# Fitting a minibinder to a DUF2218 protein

An arginine stands out from a helix at this binding site, offering a long stem to lean against and a charged tip that donates hydrogen bonds. It belongs to our target, a DUF2218 domain-containing protein from Rhodospirillales.

Target sequence: MPTCFAAVETENASKYLMQLCKHFAHKVDVDYDSAQARVEFPPGRCMMTAEGSTLSFYCRSGEDRGIAVMQHILSDHLTRFAWREDITFDWREQFPEPVPDVVRLGFDAG

Starting minibinder, 64 residues: PGIRFRVEYRAGGETRVFEITLDEWESMSSREVSELLRNELSDFDEMMDFLRQLMRARREARAR

All structures and outcomes here come from computation, not experiment. Each design makes replacements in the binder and is compared with the running best, initially the starting sequence.

## 1. R64Q

Is R64Q enhancing, neutral or detrimental for affinity? Neutral, by prediction, so the start remains the running best. Neither arginine nor glutamine at the binder's last position keeps a contact with the target. Binder W25 loses its backbone hydrogen bond to target R65 at no evident cost.

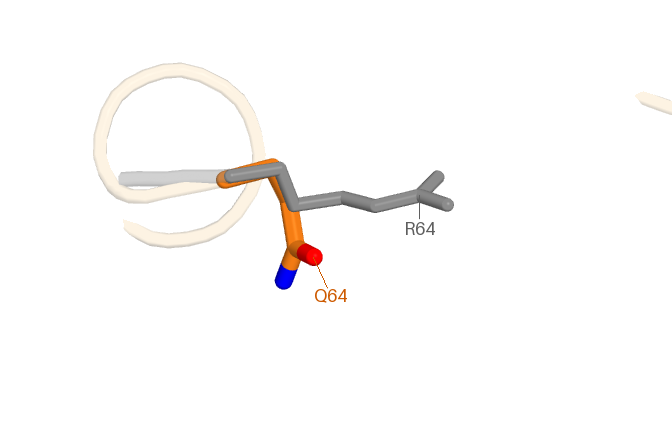
R64Q, with the old side chain gray and the new orange; target residues, blue in close-ups, are too distant to appear. Dashes in these pictures mark polar contacts in a single prediction; a bond that most other predictions lack is treated as absent in the text.

## 2. E26F/F44H/R58Y

Does E26F/F44H/R58Y reduce affinity? Yes, predicted affinity falls sharply, and the design is dropped.

The variant cannot be placed reliably on the target. Previously, binder F44 nestled among target F24, K27, F41, I73 and H77, binder R58 paired with target E63, and binder E26 made a backbone hydrogen bond to target R65. A polar histidine may suit that largely hydrophobic pocket poorly, and tyrosine cannot form a salt bridge, but the effects are inseparable.

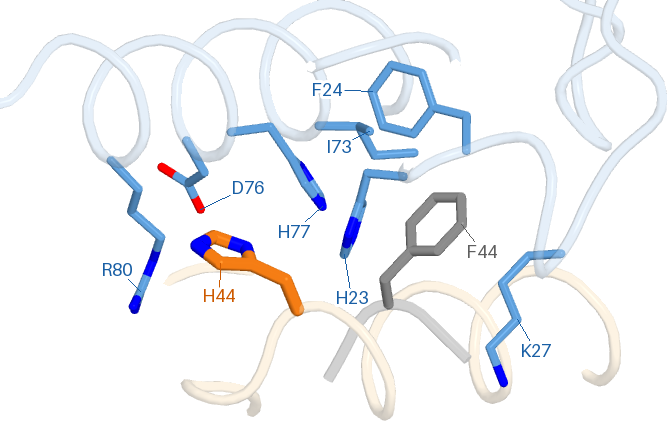
F44H among target H23, F24, K27, I73, D76, H77 and R80.

## 3. P1S/Q53K/M55F

True or false: P1S/Q53K/M55F strengthens binding? True, modelled binding improves, making this the running best.

In the binder's third helix, M55 rested against target P42, whereas F55 meets target P43. Binder positions 1 and 53 have no lasting contact before or after. Aromatic rings stack well on proline, a plausible explanation, though all three replacements came together.

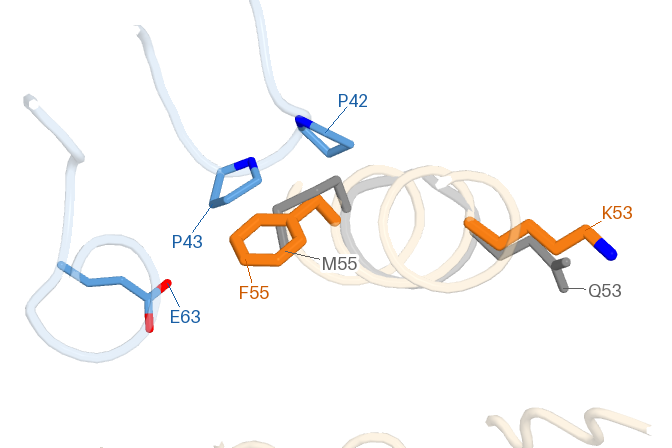
M55F and Q53K, with target P42, P43 and E63.

## 4. E26R/M28G/R62L

Might E26R/M28G/R62L make a weaker binder? It is predicted to be stronger, in fact, and all three replacements carry forward.

Binder position 26 gives up a backbone hydrogen bond and a salt bridge to target R65, which binder position 28 still only grazes. R62L removes a positive charge near that arginine, possibly easing repulsion. Binder W25 and F55 also gain contacts with target E63. This design alone cannot apportion the credit.

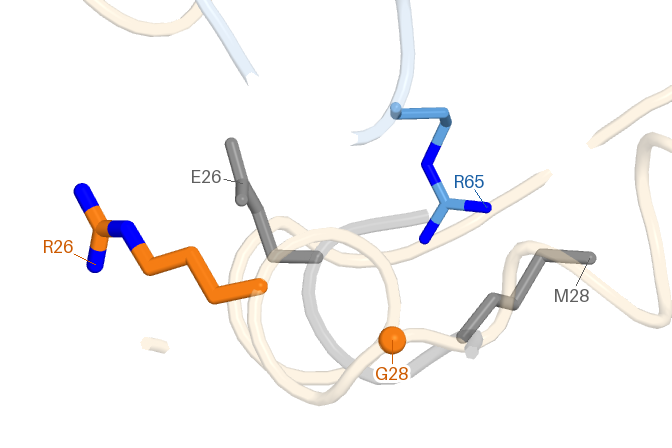
E26R and M28G near target R65, with the old binder laid onto the new pose.

## 5. E24W

How should we classify E24W: helpful, neutral or harmful? Very harmful to predicted affinity, so E24 stays.

This glutamate in the binder's first helix only brushes target R65. Tryptophan lies against the arginine and adds a backbone hydrogen bond, so the contacts do not explain the decline.

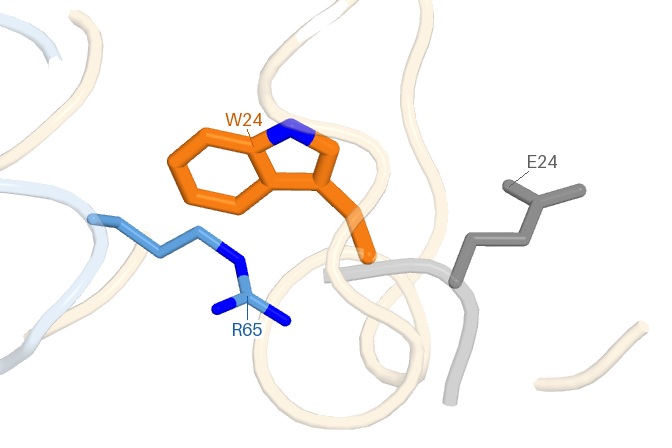
E24W beside target R65.

## 6. S29E/V33F/L37D

Does S29E/V33F/L37D lower affinity? Yes, computed affinity drops steeply, and the running best stands.

Beforehand, binder S29 made a backbone hydrogen bond to target R65. In the binder's second helix, V33 skimmed target R65 and V69, while L37 covered target V69 and H72. The variant has no dependable docked structure. Burying a charge at 37 or crowding position 33 could be responsible.

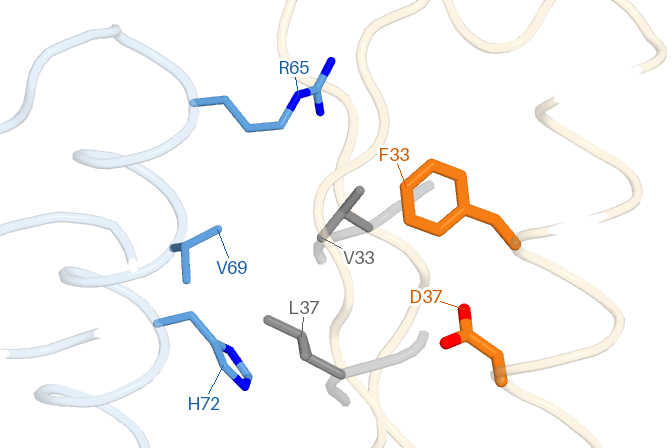
L37D and V33F laid onto the earlier design's pose, with target R65, V69 and H72.

## 7. G28M

Is it true that G28M strengthens binding? Yes, predicted binding improves, and the original methionine rejoins the running best.

Either residue in this binder loop makes only glancing contact with target R65. Elsewhere, binder R26 gains a backbone hydrogen bond to that arginine, binder V33 reaches target A68, and binder S34 hydrogen-bonds to target H72. Replacing flexible glycine may steady the loop and its flanking helices.

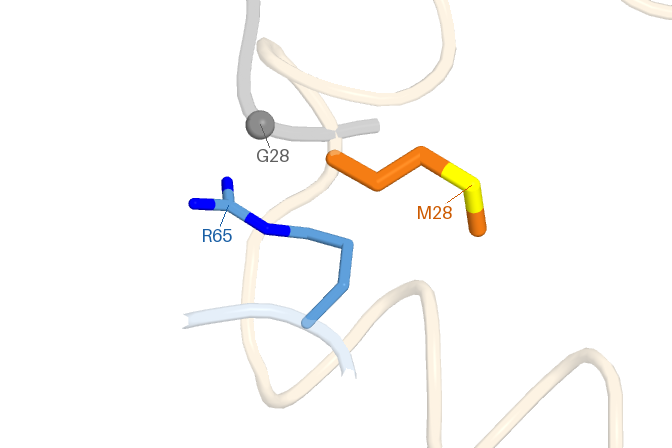
G28M beside target R65.

## 8. R38A

Would R38A leave us with a weaker binder? Just an equivalent one, as modelled, and it is not kept. Arginine and alanine in this second-helix position both scarcely reach target H72, suggesting that the long side chain adds little.

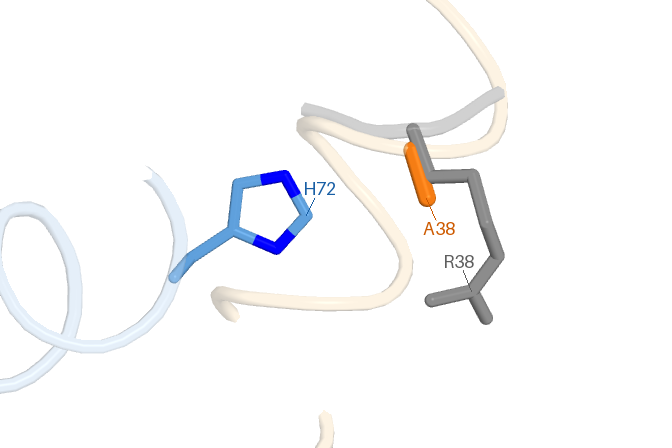
R38A near target H72.

## 9. L51M

Does L51M enhance affinity, preserve it or damage it? It badly damages predicted affinity, so leucine stays.

Both side chains sit against target P42 and V69 from the binder's third helix. Other contacts shift: binder W25 gains target V69, binder V33 loses it, and binder S34 lets go of target H72. Branched leucine may seat the helices better than the more flexible methionine.

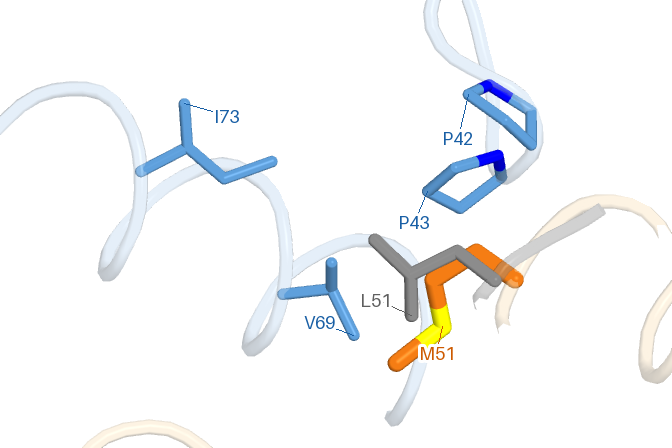
L51M with target P42, P43, V69 and I73.

## 10. R26E

Does R26E reduce affinity? No, it raises predicted affinity, giving a new running best.

Both residues make a backbone hydrogen bond to target R65, and binder V33 now leans on that arginine too. A negative side chain probably suits this positive neighbor better. With positions 26 and 28 restored, only R62L separates this binder from design 3, so that replacement earns the gain between them.

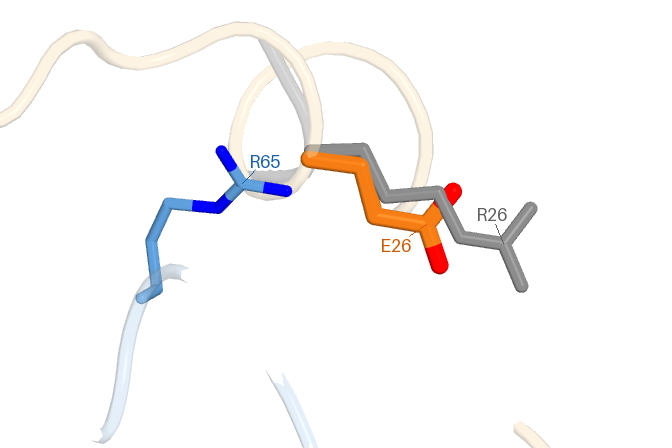
R26E beside target R65.

## 11. F5V

True or false: F5V tightens binding? False; modelled binding gets much weaker, and F5 is retained.

Neither residue in the binder's first strand holds a target contact. Yet binder S34 parts from target H72, and binder F55 shifts from target G66 toward P42. The large ring may support the fold that positions the binding helices.

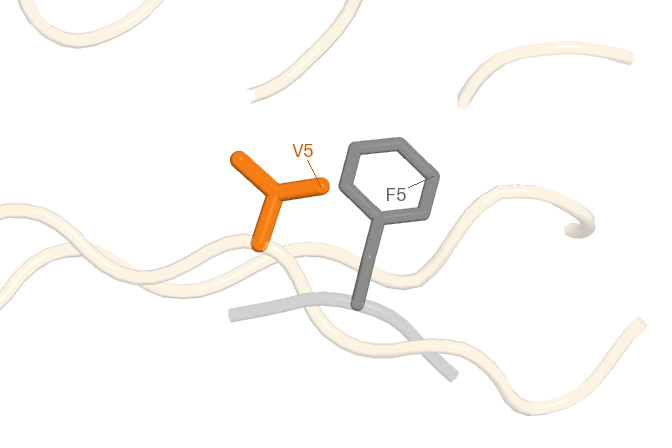
F5V, with the old binder laid onto the new pose and no target residue close enough to draw.

## 12. M28Q/S34V/D49E

Could M28Q/S34V/D49E make this a weaker binder? Yes, far weaker by prediction, and it is set aside.

Binder V34 touches target A68 and H72 but lacks the hydroxyl that let serine bond to the histidine. Binder Q28 loses methionine's backbone hydrogen bond to target R65, while binder E49 preserves the salt bridge to target K27. Either lost bond could contribute.

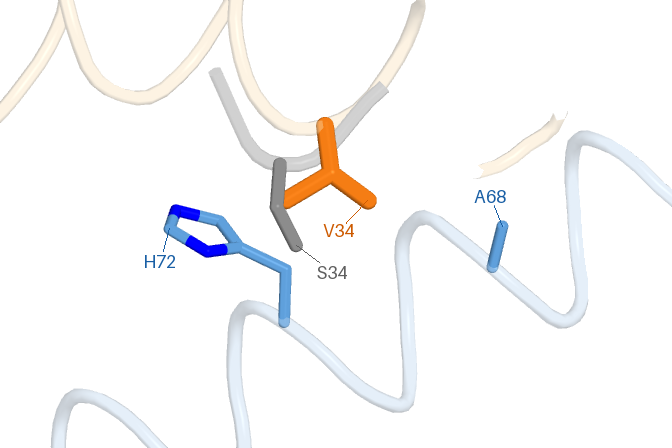
S34V with target A68 and H72.

## 13. D45Y

Is D45Y a gain, a loss or neutral for affinity? Neutral in the calculations, so D45 remains.

Like aspartate, tyrosine in this third-helix position lies against target K27, and it also reaches target H26. Binder W25 meanwhile loses its backbone hydrogen bond to target R65, perhaps offsetting the added contact.

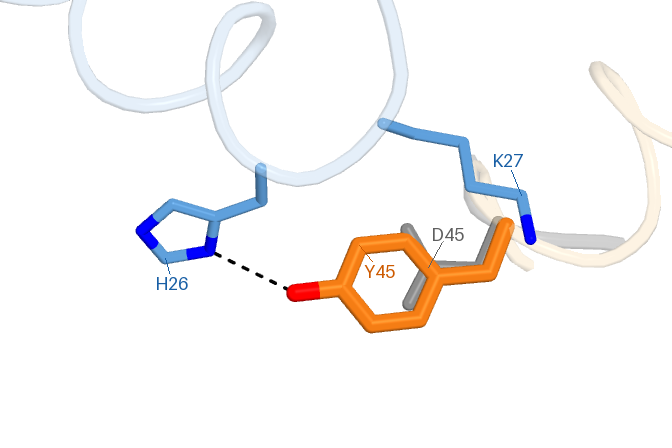
D45Y with target H26 and K27.

## 14. R64Q

Does R64Q reduce the affinity of the present running best? No, it leaves predicted affinity about where it was and is not adopted. Once again, the binder's last residue forms no lasting target contact with either side chain.

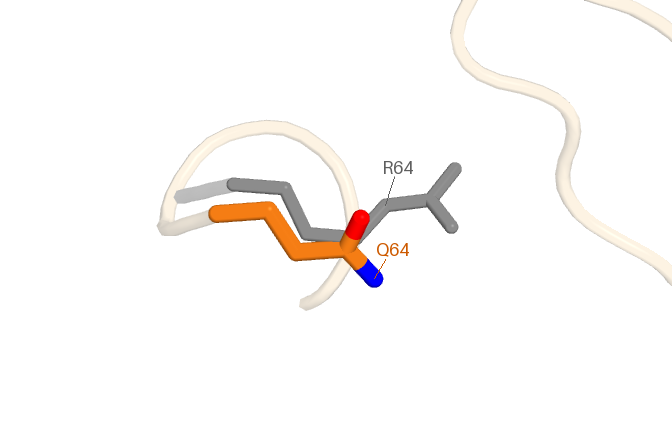
R64Q, with no target residue near enough to show.

## 15. D49I/F55V/R58E

True or false: D49I/F55V/R58E improves binding? False; binding is expected to be far weaker, and none is kept.

Binder I49 cannot keep the salt bridge to target K27. Binder F55 spanned target P43, E63, G66 and V69, whereas valine reaches only target P42. R58E turns a salt bridge with target E63 into a meeting of negative charges. Each is a plausible cost.

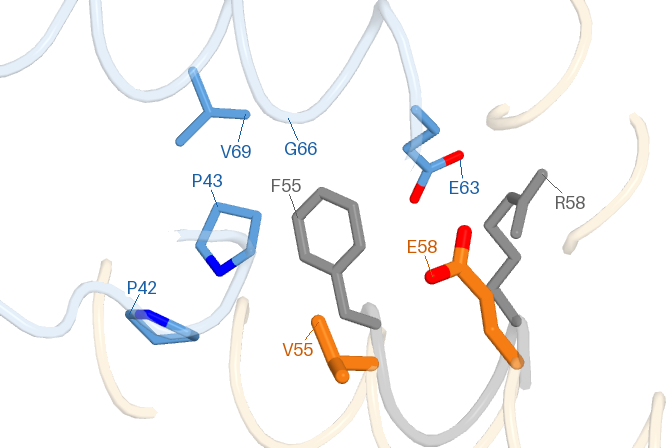
F55V and R58E with target P42, P43, E63, G66 and V69.

## 16. W25Y/D45E/D49Y

Might W25Y/D45E/D49Y weaken the binder? Yes, predicted binding is much weaker, so the running best holds.

Binder Y25 keeps tryptophan's hydrogen bonds to target E63 and R65. Binder E45 still meets target K27, but D49Y removes the salt bridge to that lysine. The binder's second helix also loses contacts with target A68, V69 and H72. These losses may outweigh new bonds around target R65.

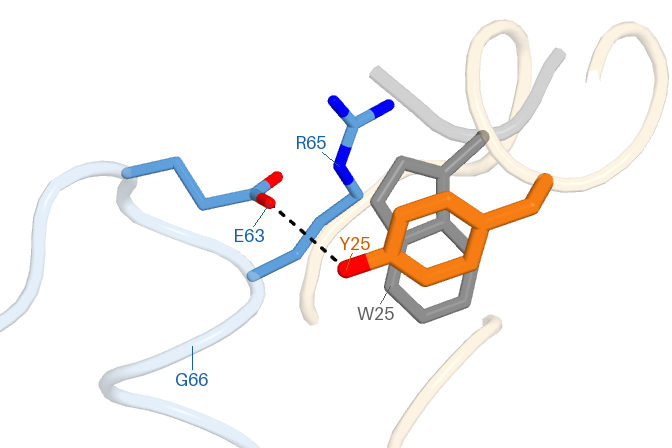
W25Y with target E63, R65 and G66.

## 17. E26D/M28I/M47Y

Is E26D/M28I/M47Y enhancing, neutral or detrimental? Strongly detrimental to computed affinity, and it is discarded.

Binder positions 26 and 28 keep their backbone hydrogen bonds to target R65, and Y47 meets target I73 as methionine did. However, binder V33 loses target R65 and A68, and binder S34 loses its hydrogen bond to target H72. The altered shapes may displace the second helix.

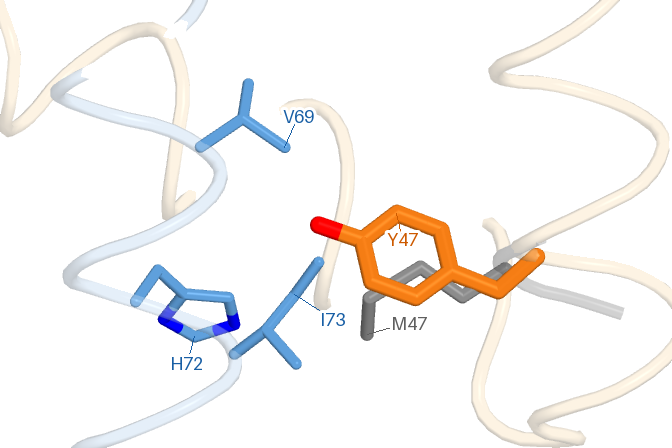
M47Y with target V69, H72 and I73.

## What this target wants

The best overall is design 10, which carries P1S/Q53K/M55F/R62L and is predicted to bind far better than the start.

Final sequence: SGIRFRVEYRAGGETRVFEITLDEWESMSSREVSELLRNELSDFDEMMDFLRKLFRARREALAR

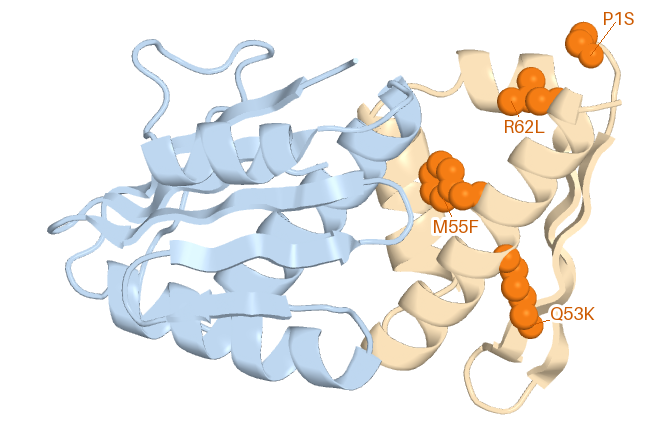
The final complex, with the target pale blue, the binder pale orange and side chains that differ from the start as orange spheres.

The predictions favor a hydrophobic face on the binder's third helix: F44 in the target's aromatic pocket, M47 and M48 against target I73, L51 on target P42 and V69, and F55 over target P43. Leucine at 51 has the most direct support, since even methionine fares much worse. On the binder's second helix, they favor nonpolar V33 and L37, with S34 hydrogen-bonding to target H72.

Around that face, the preferred charges complement the target's, with binder D49 opposite target K27 and binder R58 opposite target E63. Target R65 takes backbone hydrogen bonds from binder W25, E26 and M28. Near it, the predictions prefer glutamate at 26 and leucine at 62 over arginine, and methionine over glycine at 28.

They disfavor tryptophan at binder position 24 and valine in place of F5, despite that residue's lack of target contact. Polar residues at 37 or 44, a small residue at 55 and broken salt bridges at 49 or 58 also look worth avoiding, though those changes were tried only in combinations.